# Pairing a minibinder with a strand of phosphoglycerate mutase

An exposed β-strand poses a double chemical problem: its backbone offers hydrogen bonds only to a well-aligned partner, while its side chains set greasy and charged groups side by side. The site on this alphaproteobacterial phosphoglycerate mutase was such a strand, flanked by helices and loops, and its partner was an 83-residue minibinder. All structures and all gains or losses in binding described here were computed, and none was checked by experiment.

Target sequence: MKHLLLFRHAKSSWVNMDLLDFDRPLNERGMQAAQNMANYLSQHLPLPDVILCSTAHRTRQTLSALLQVYAHPVDIALRRCLYHASEAVLIDEIAKVGTPDVLMLIGHNPGLEVCAHLLCGTGDEKLRADLASKFPTAACVHLTFDISDWAEVKQTKGTLADFIKPRALDVD

Starting binder: MKKLGVIIANKNSPSLADALNYAMEKELEGYIFPVAVNGKLYSVAIFPLEEGDINIGTPISEEDRKEAYKIAKKRFEKLEKKR

At the outset, the binder's second strand ran alongside target residues V74 to R79, and its first helix leaned on the target helix bearing R60 and L67. Each round altered the best design so far, called the parent sequence.

## Round 1: E27M, G30R, I32F

Binder E27 formed a salt bridge with target R80 and lay near F22 and D23. G30 and I32 paired with the backbones of target L78 and I76. The calculation strongly disfavored the three changes, and the parent sequence stood. No reliable pose emerged. Larger side chains may have crowded the paired strands, though removing the salt bridge could also have mattered.

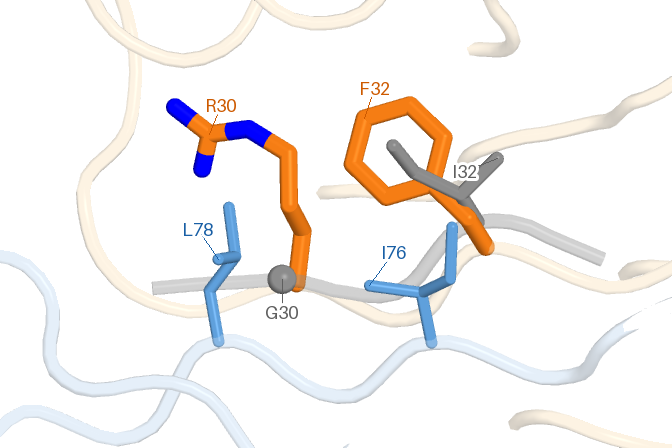
I32F and G30R beside target I76 and L78, with old side chains gray, new ones orange and target residues blue. The close-ups each come from a single predicted structure, whose polar contacts are dashed; only those that persist from model to model count as bonds in the text.

## Round 2: G30A

Binder G30 met target L78 only through the backbone. Alanine was favored by the calculation and entered the parent sequence. It kept the hydrogen bond and added packing against L78, while neighboring Y31 gained a hydrogen bond to target R79. The methyl group probably filled a small gap, and it may also have steadied the strand.

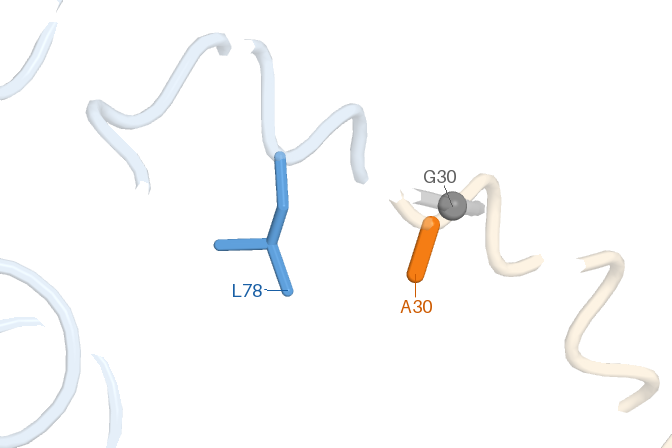
G30A beside target L78.

## Round 3: E29A, A30L, Y31W

Binder E29 made a salt bridge with target R79 and a hydrogen bond to the R80 backbone. A30 rested on target L78, and Y31 on A77 and R79. This combination was heavily disfavored and was dropped. The variant could not be placed with confidence. Both bulky replacements at position 30 had now accompanied that result, suggesting limited room, although neither was tested alone.

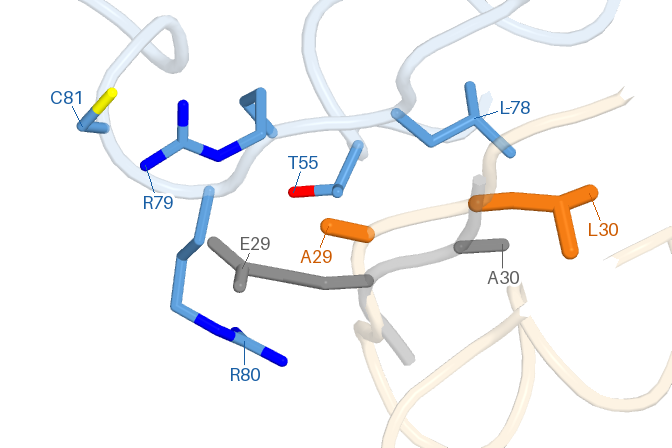
E29A and A30L overlaid on the parent's pose, with target T55, L78, R79, R80 and C81.

## Round 4: L28E, P34V

In the binder's loop, L28 made a backbone hydrogen bond to target R60, while P34, farther along the strand, lay against target P73 and V74. The calculation favored the pair, and both were kept. The pose shifted, with E28 only grazing target T55, V34 adding a backbone hydrogen bond with V74, and binder K11 reaching the backbones of target L67 and Y70. Valine has the amide hydrogen that proline lacks, so longer strand pairing is a plausible explanation, though the changes were not separated.

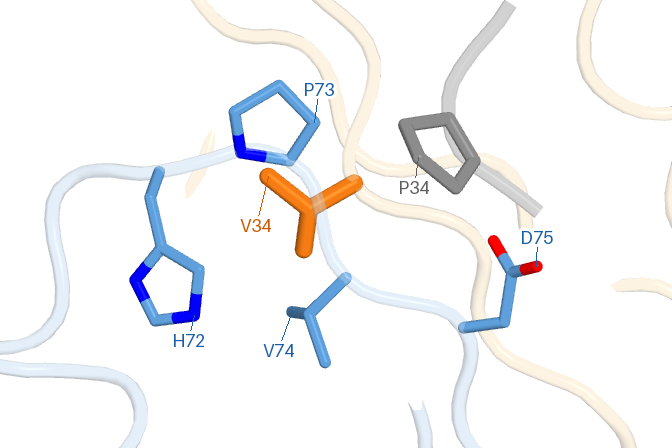
P34V beside target H72, P73, V74 and D75.

## Round 5: L20V, I32K, K82R

Binder L20, in the first helix, packed against target L78. I32 covered target I76, and K82, in the second helix, touched G98. The set was disfavored, leaving the parent sequence unchanged. V20 scarcely reached L78, K32 kept its contacts with I76, and R82 gained a salt bridge with target D149 and a hydrogen bond to the K96 backbone. Thinner packing and a charge beside nonpolar I76 may have outweighed those gains.

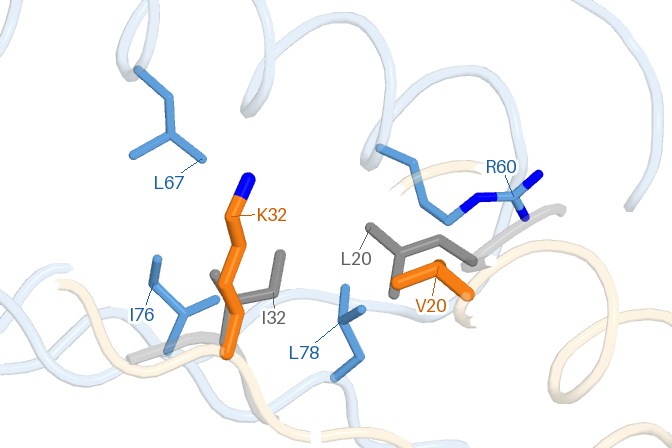
I32K and L20V with target R60, L67, I76 and L78.

## Round 6: E27L, E28S, L79V

These binder residues made only glancing contacts: E27 with target R80, E28 with T55, and L79 with D75 and R79. The calculation disfavored their replacements, and none was retained. L27 had no stable partner and V79 remained marginal. S28 bonded to the target R80 backbone, but binder E29 lost its own bond there. Removing two acids near an arginine-rich surface may have been costly.

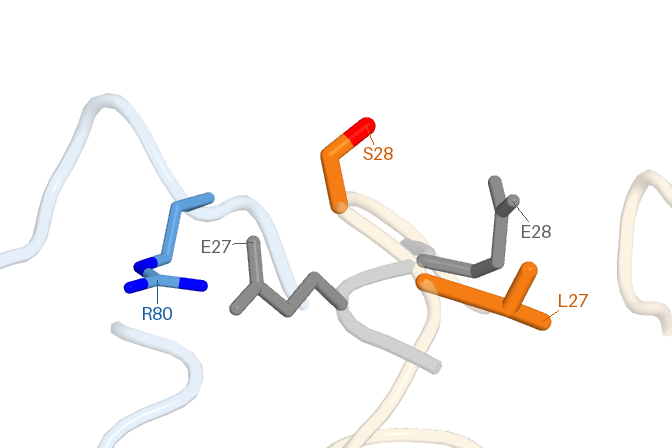
E28S and E27L near target R80.

## Round 7: E29D, I32M, F33H

Binder E29 contacted target R79 and the R80 backbone, I32 paired with I76, and F33 lay against D75. The calculation was essentially indifferent to the changes, so the parent sequence stayed. All these contacts survived, while M32 also reached target L67 and H33 hydrogen-bonded to D75. Keeping an acid, a nonpolar chain and a flat ring apparently preserved the fit, though opposing effects could have canceled.

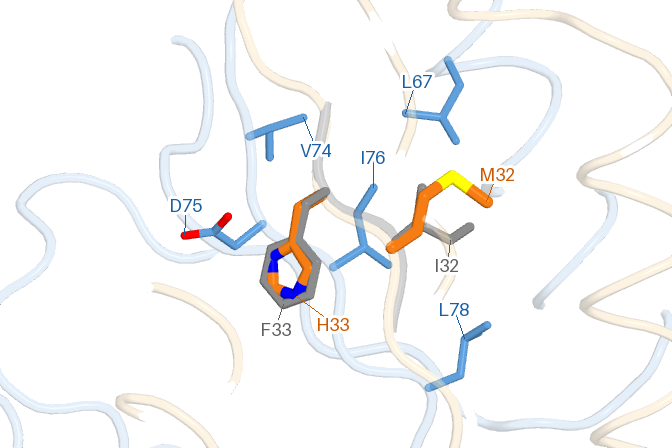
I32M and F33H with target L67, V74, D75, I76 and L78.

## Round 8: F33K

The ring of binder F33 rested on target D75. Lysine in its place was strongly disfavored and was discarded. Despite the prospect of a salt bridge, no dependable pose was found. The ring probably supplied packing, or support for the binder's own fold, that a flexible charged chain could not.

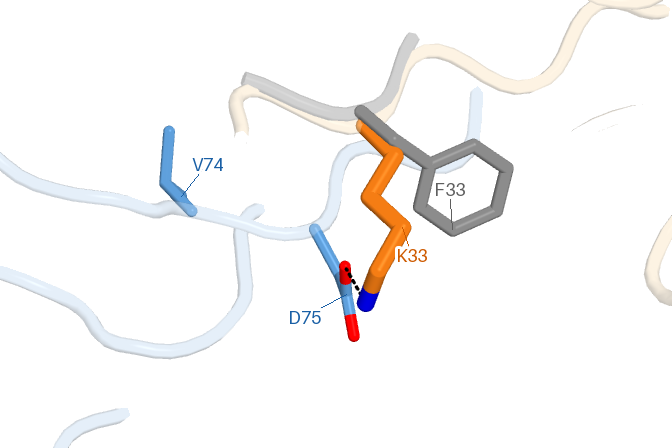
F33K beside target V74 and D75.

## Round 9: K11R, F33V

Binder K11 reached from a loop to the backbones of target L67 and Y70, and F33 covered D75. By a wide margin, the calculation disfavored this pair, and the parent sequence remained. R11 preserved the hydrogen bonds and added packing on L67, whereas V33 merely brushed V74 and D75. Given round 8, loss of the ring was the likelier cause.

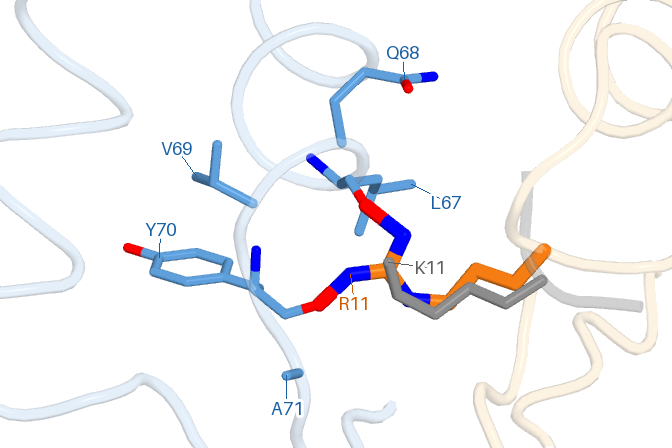
K11R with target L67, Q68, V69, Y70 and A71.

## Round 10: L20I, N21D, E29D, L79M

On the binder's first helix, L20 touched target L78 and N21 hydrogen-bonded to R60. Binder E29 met target R79 and R80, while L79 skimmed D75 and R79. Together the changes were favored, and all four were carried forward. D21 now made a salt bridge with R60, I20 and D29 kept the earlier contacts, and M79 lightly touched target V50, D75, A77 and R79. The new charge pair may have helped, but no variant isolated it.

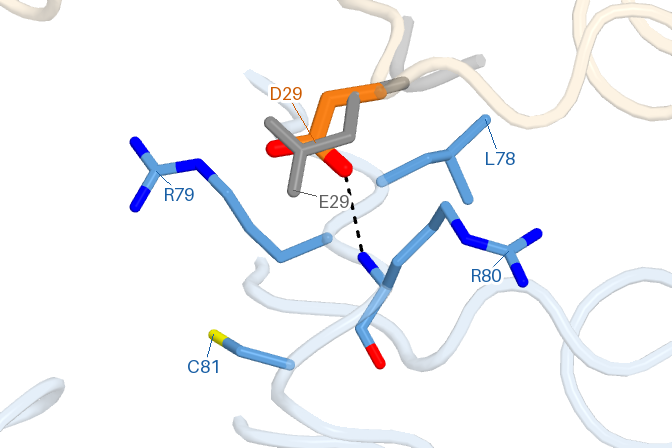
E29D with target L78, R79, R80 and C81.

## Round 11: N55L, P59G, F76Y

Binder N55 in the fourth strand, P59 in a loop and F76 in the second helix had no lasting contact with the target. The calculation favored this variant, which became the parent sequence. The new residues also stayed off the interface, although binder Y31 recovered a lapsed hydrogen bond to target R79 and binder K82 touched V97. Any benefit was presumably indirect, through the fold.

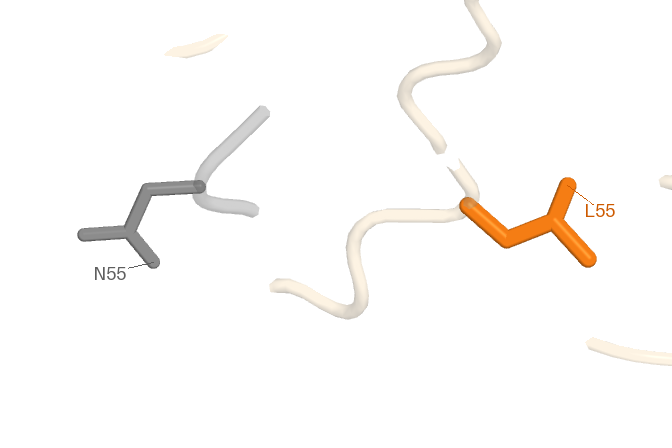
N55L, with the earlier binder overlaid on the new pose and no target residue close enough to draw.

## Round 12: E51D, G52E, I60V

E51, G52 and I60 sat in binder loops without engaging the target. Their replacements were favored by the calculation and were adopted. These made no steady contact either, so the interface offered no explanation.

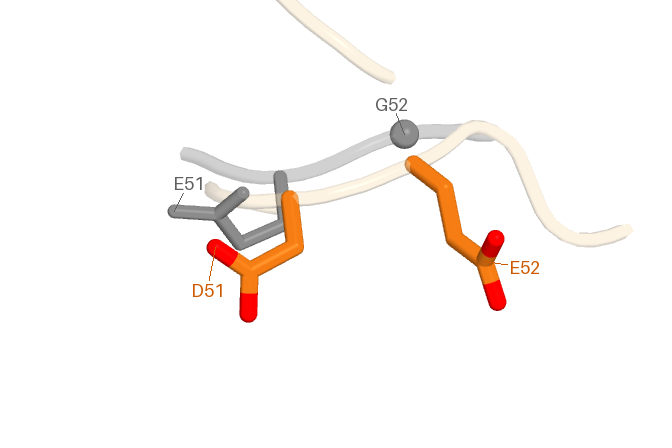
E51D and G52E, with no target residue near enough to show.

## Round 13: V6T, D53T, I54E

Binder V6 and I54 lay in strands and D53 in a loop, none in regular contact with the target. The trio was disfavored and set aside. The new side chains found no target partner, and binder N12 lost a hydrogen bond that it had by then formed to the target L67 backbone. Polar replacements for nonpolar strand residues may have unsettled the fold.

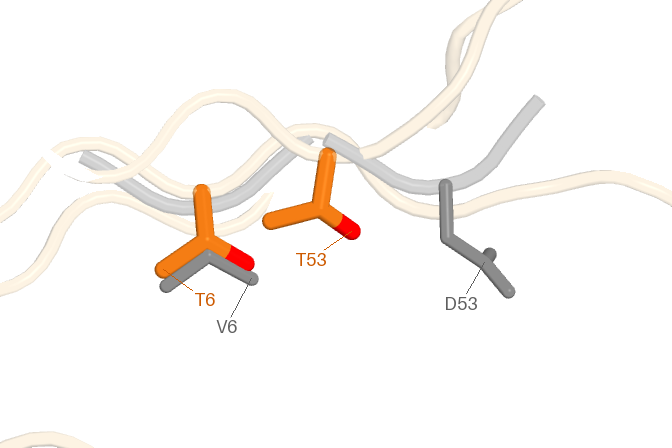
V6T and D53T, with no target residue within drawing range.

## Round 14: D53T, R65F

Neither binder D53 nor R65, in the second helix, held on to the target. The calculation disfavored changing them, and the parent sequence was kept. T53 and F65 stayed off the interface, and the bond from binder N12 again disappeared. D53T, shared with the previous round, was a suspect, but it was never tried alone.

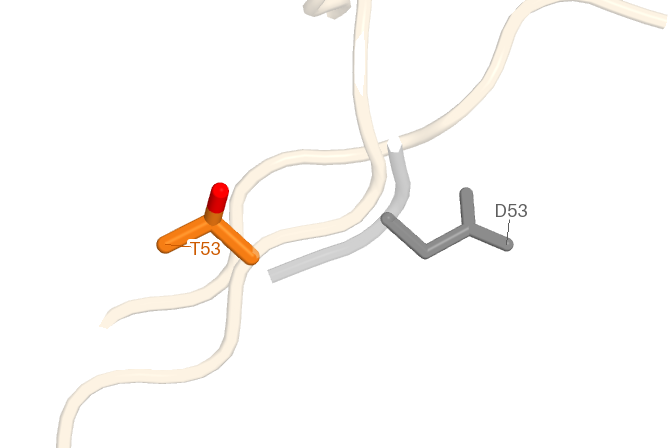
D53T, with the earlier binder overlaid on the new pose and no target residue nearby.

## Round 15: F47V

F47, in the binder's third strand, made no persistent target contact. Valine there was disfavored and was not kept. It did not engage the target either, yet the hydrogen bonds from binder N12 to target L67 and from Y31 to R79 were lost. The large ring may have braced the fold that presented those residues.

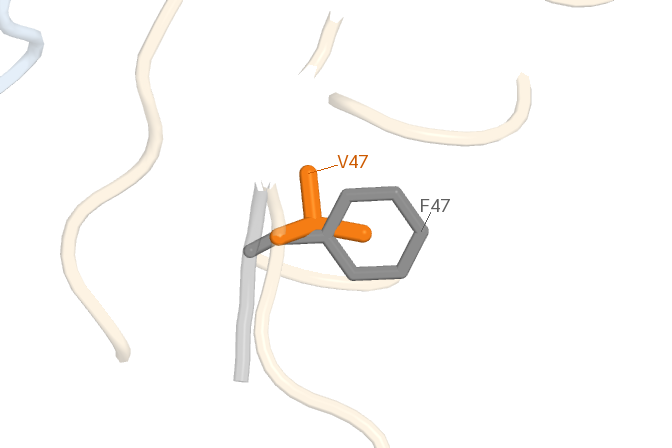
F47V, with no target residue close enough to appear.

## Round 16: A36E

Binder A36, on the pairing strand, just brushed target P73. Glutamate was neither clearly favored nor disfavored, so alanine stayed. E36 made the same faint contact, suggesting that its charge found little to interact with.

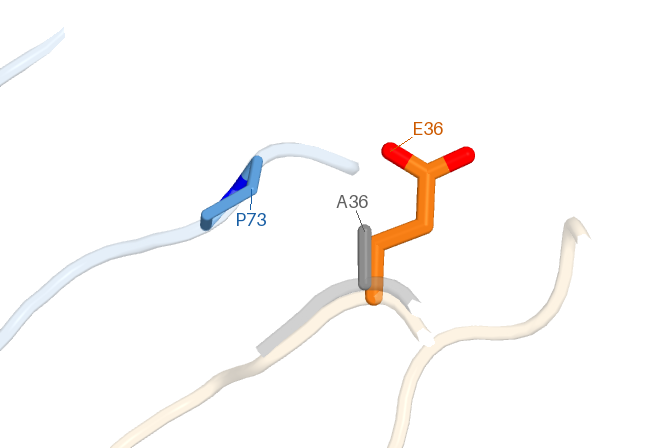
A36E beside target P73.

## The resulting design

The best design came from round 12, and the calculation strongly favored it over the start. It carried L20I, N21D, L28E, E29D, G30A, P34V, E51D, G52E, N55L, P59G, I60V, F76Y and L79M, and its interface was predicted with confidence.

Final binder: MKKLGVIIANKNSPSLADAIDYAMEKEEDAYIFVVAVNGKLYSVAIFPLEDEDILIGTGVSEEDRKEAYKIAKKRYEKMEKKR

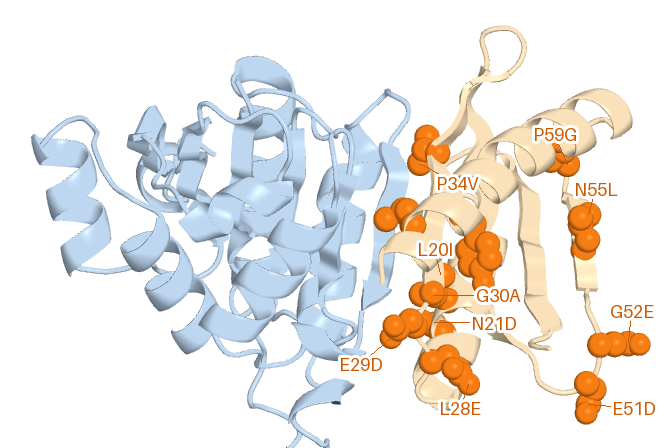
The whole final complex, with the target pale blue, the binder pale orange and side chains that differ from the start as orange spheres.

## What this target wants from a binder

The predictions favored a binder strand whose positions 30, 32 and 34 paired with the backbones of target L78, I76 and V74. The preferred side chains were a small alanine at 30, a nonpolar chain at 32 and valine rather than proline at 34. Between them, tyrosine at 31 covered target A77 and R79, and a ring at 33 covered D75. Single changes supported the choices at 30 and 33, while the other preferences were inferred from combined changes.

Around that strand, the favored designs placed nonpolar residues at 20 and 24 against target L78, T55 and R60, and acids at 21 and 29 near the target's arginines. Binder R75 paired with target D75, K11 and N12 bonded to the target backbone around L67, and binder L41 covered the loop from A71 to P73.

The predictions argued against losing the ring at 33 or shrinking F47, and less directly against bulk at 30, charge at 32, a shorter chain at 20 and polar residues at 6 and 54. Extra hydrogen bonds or salt bridges did not reliably improve predicted binding, which seemed to depend more on a closely packed strand pair and a fold able to support it.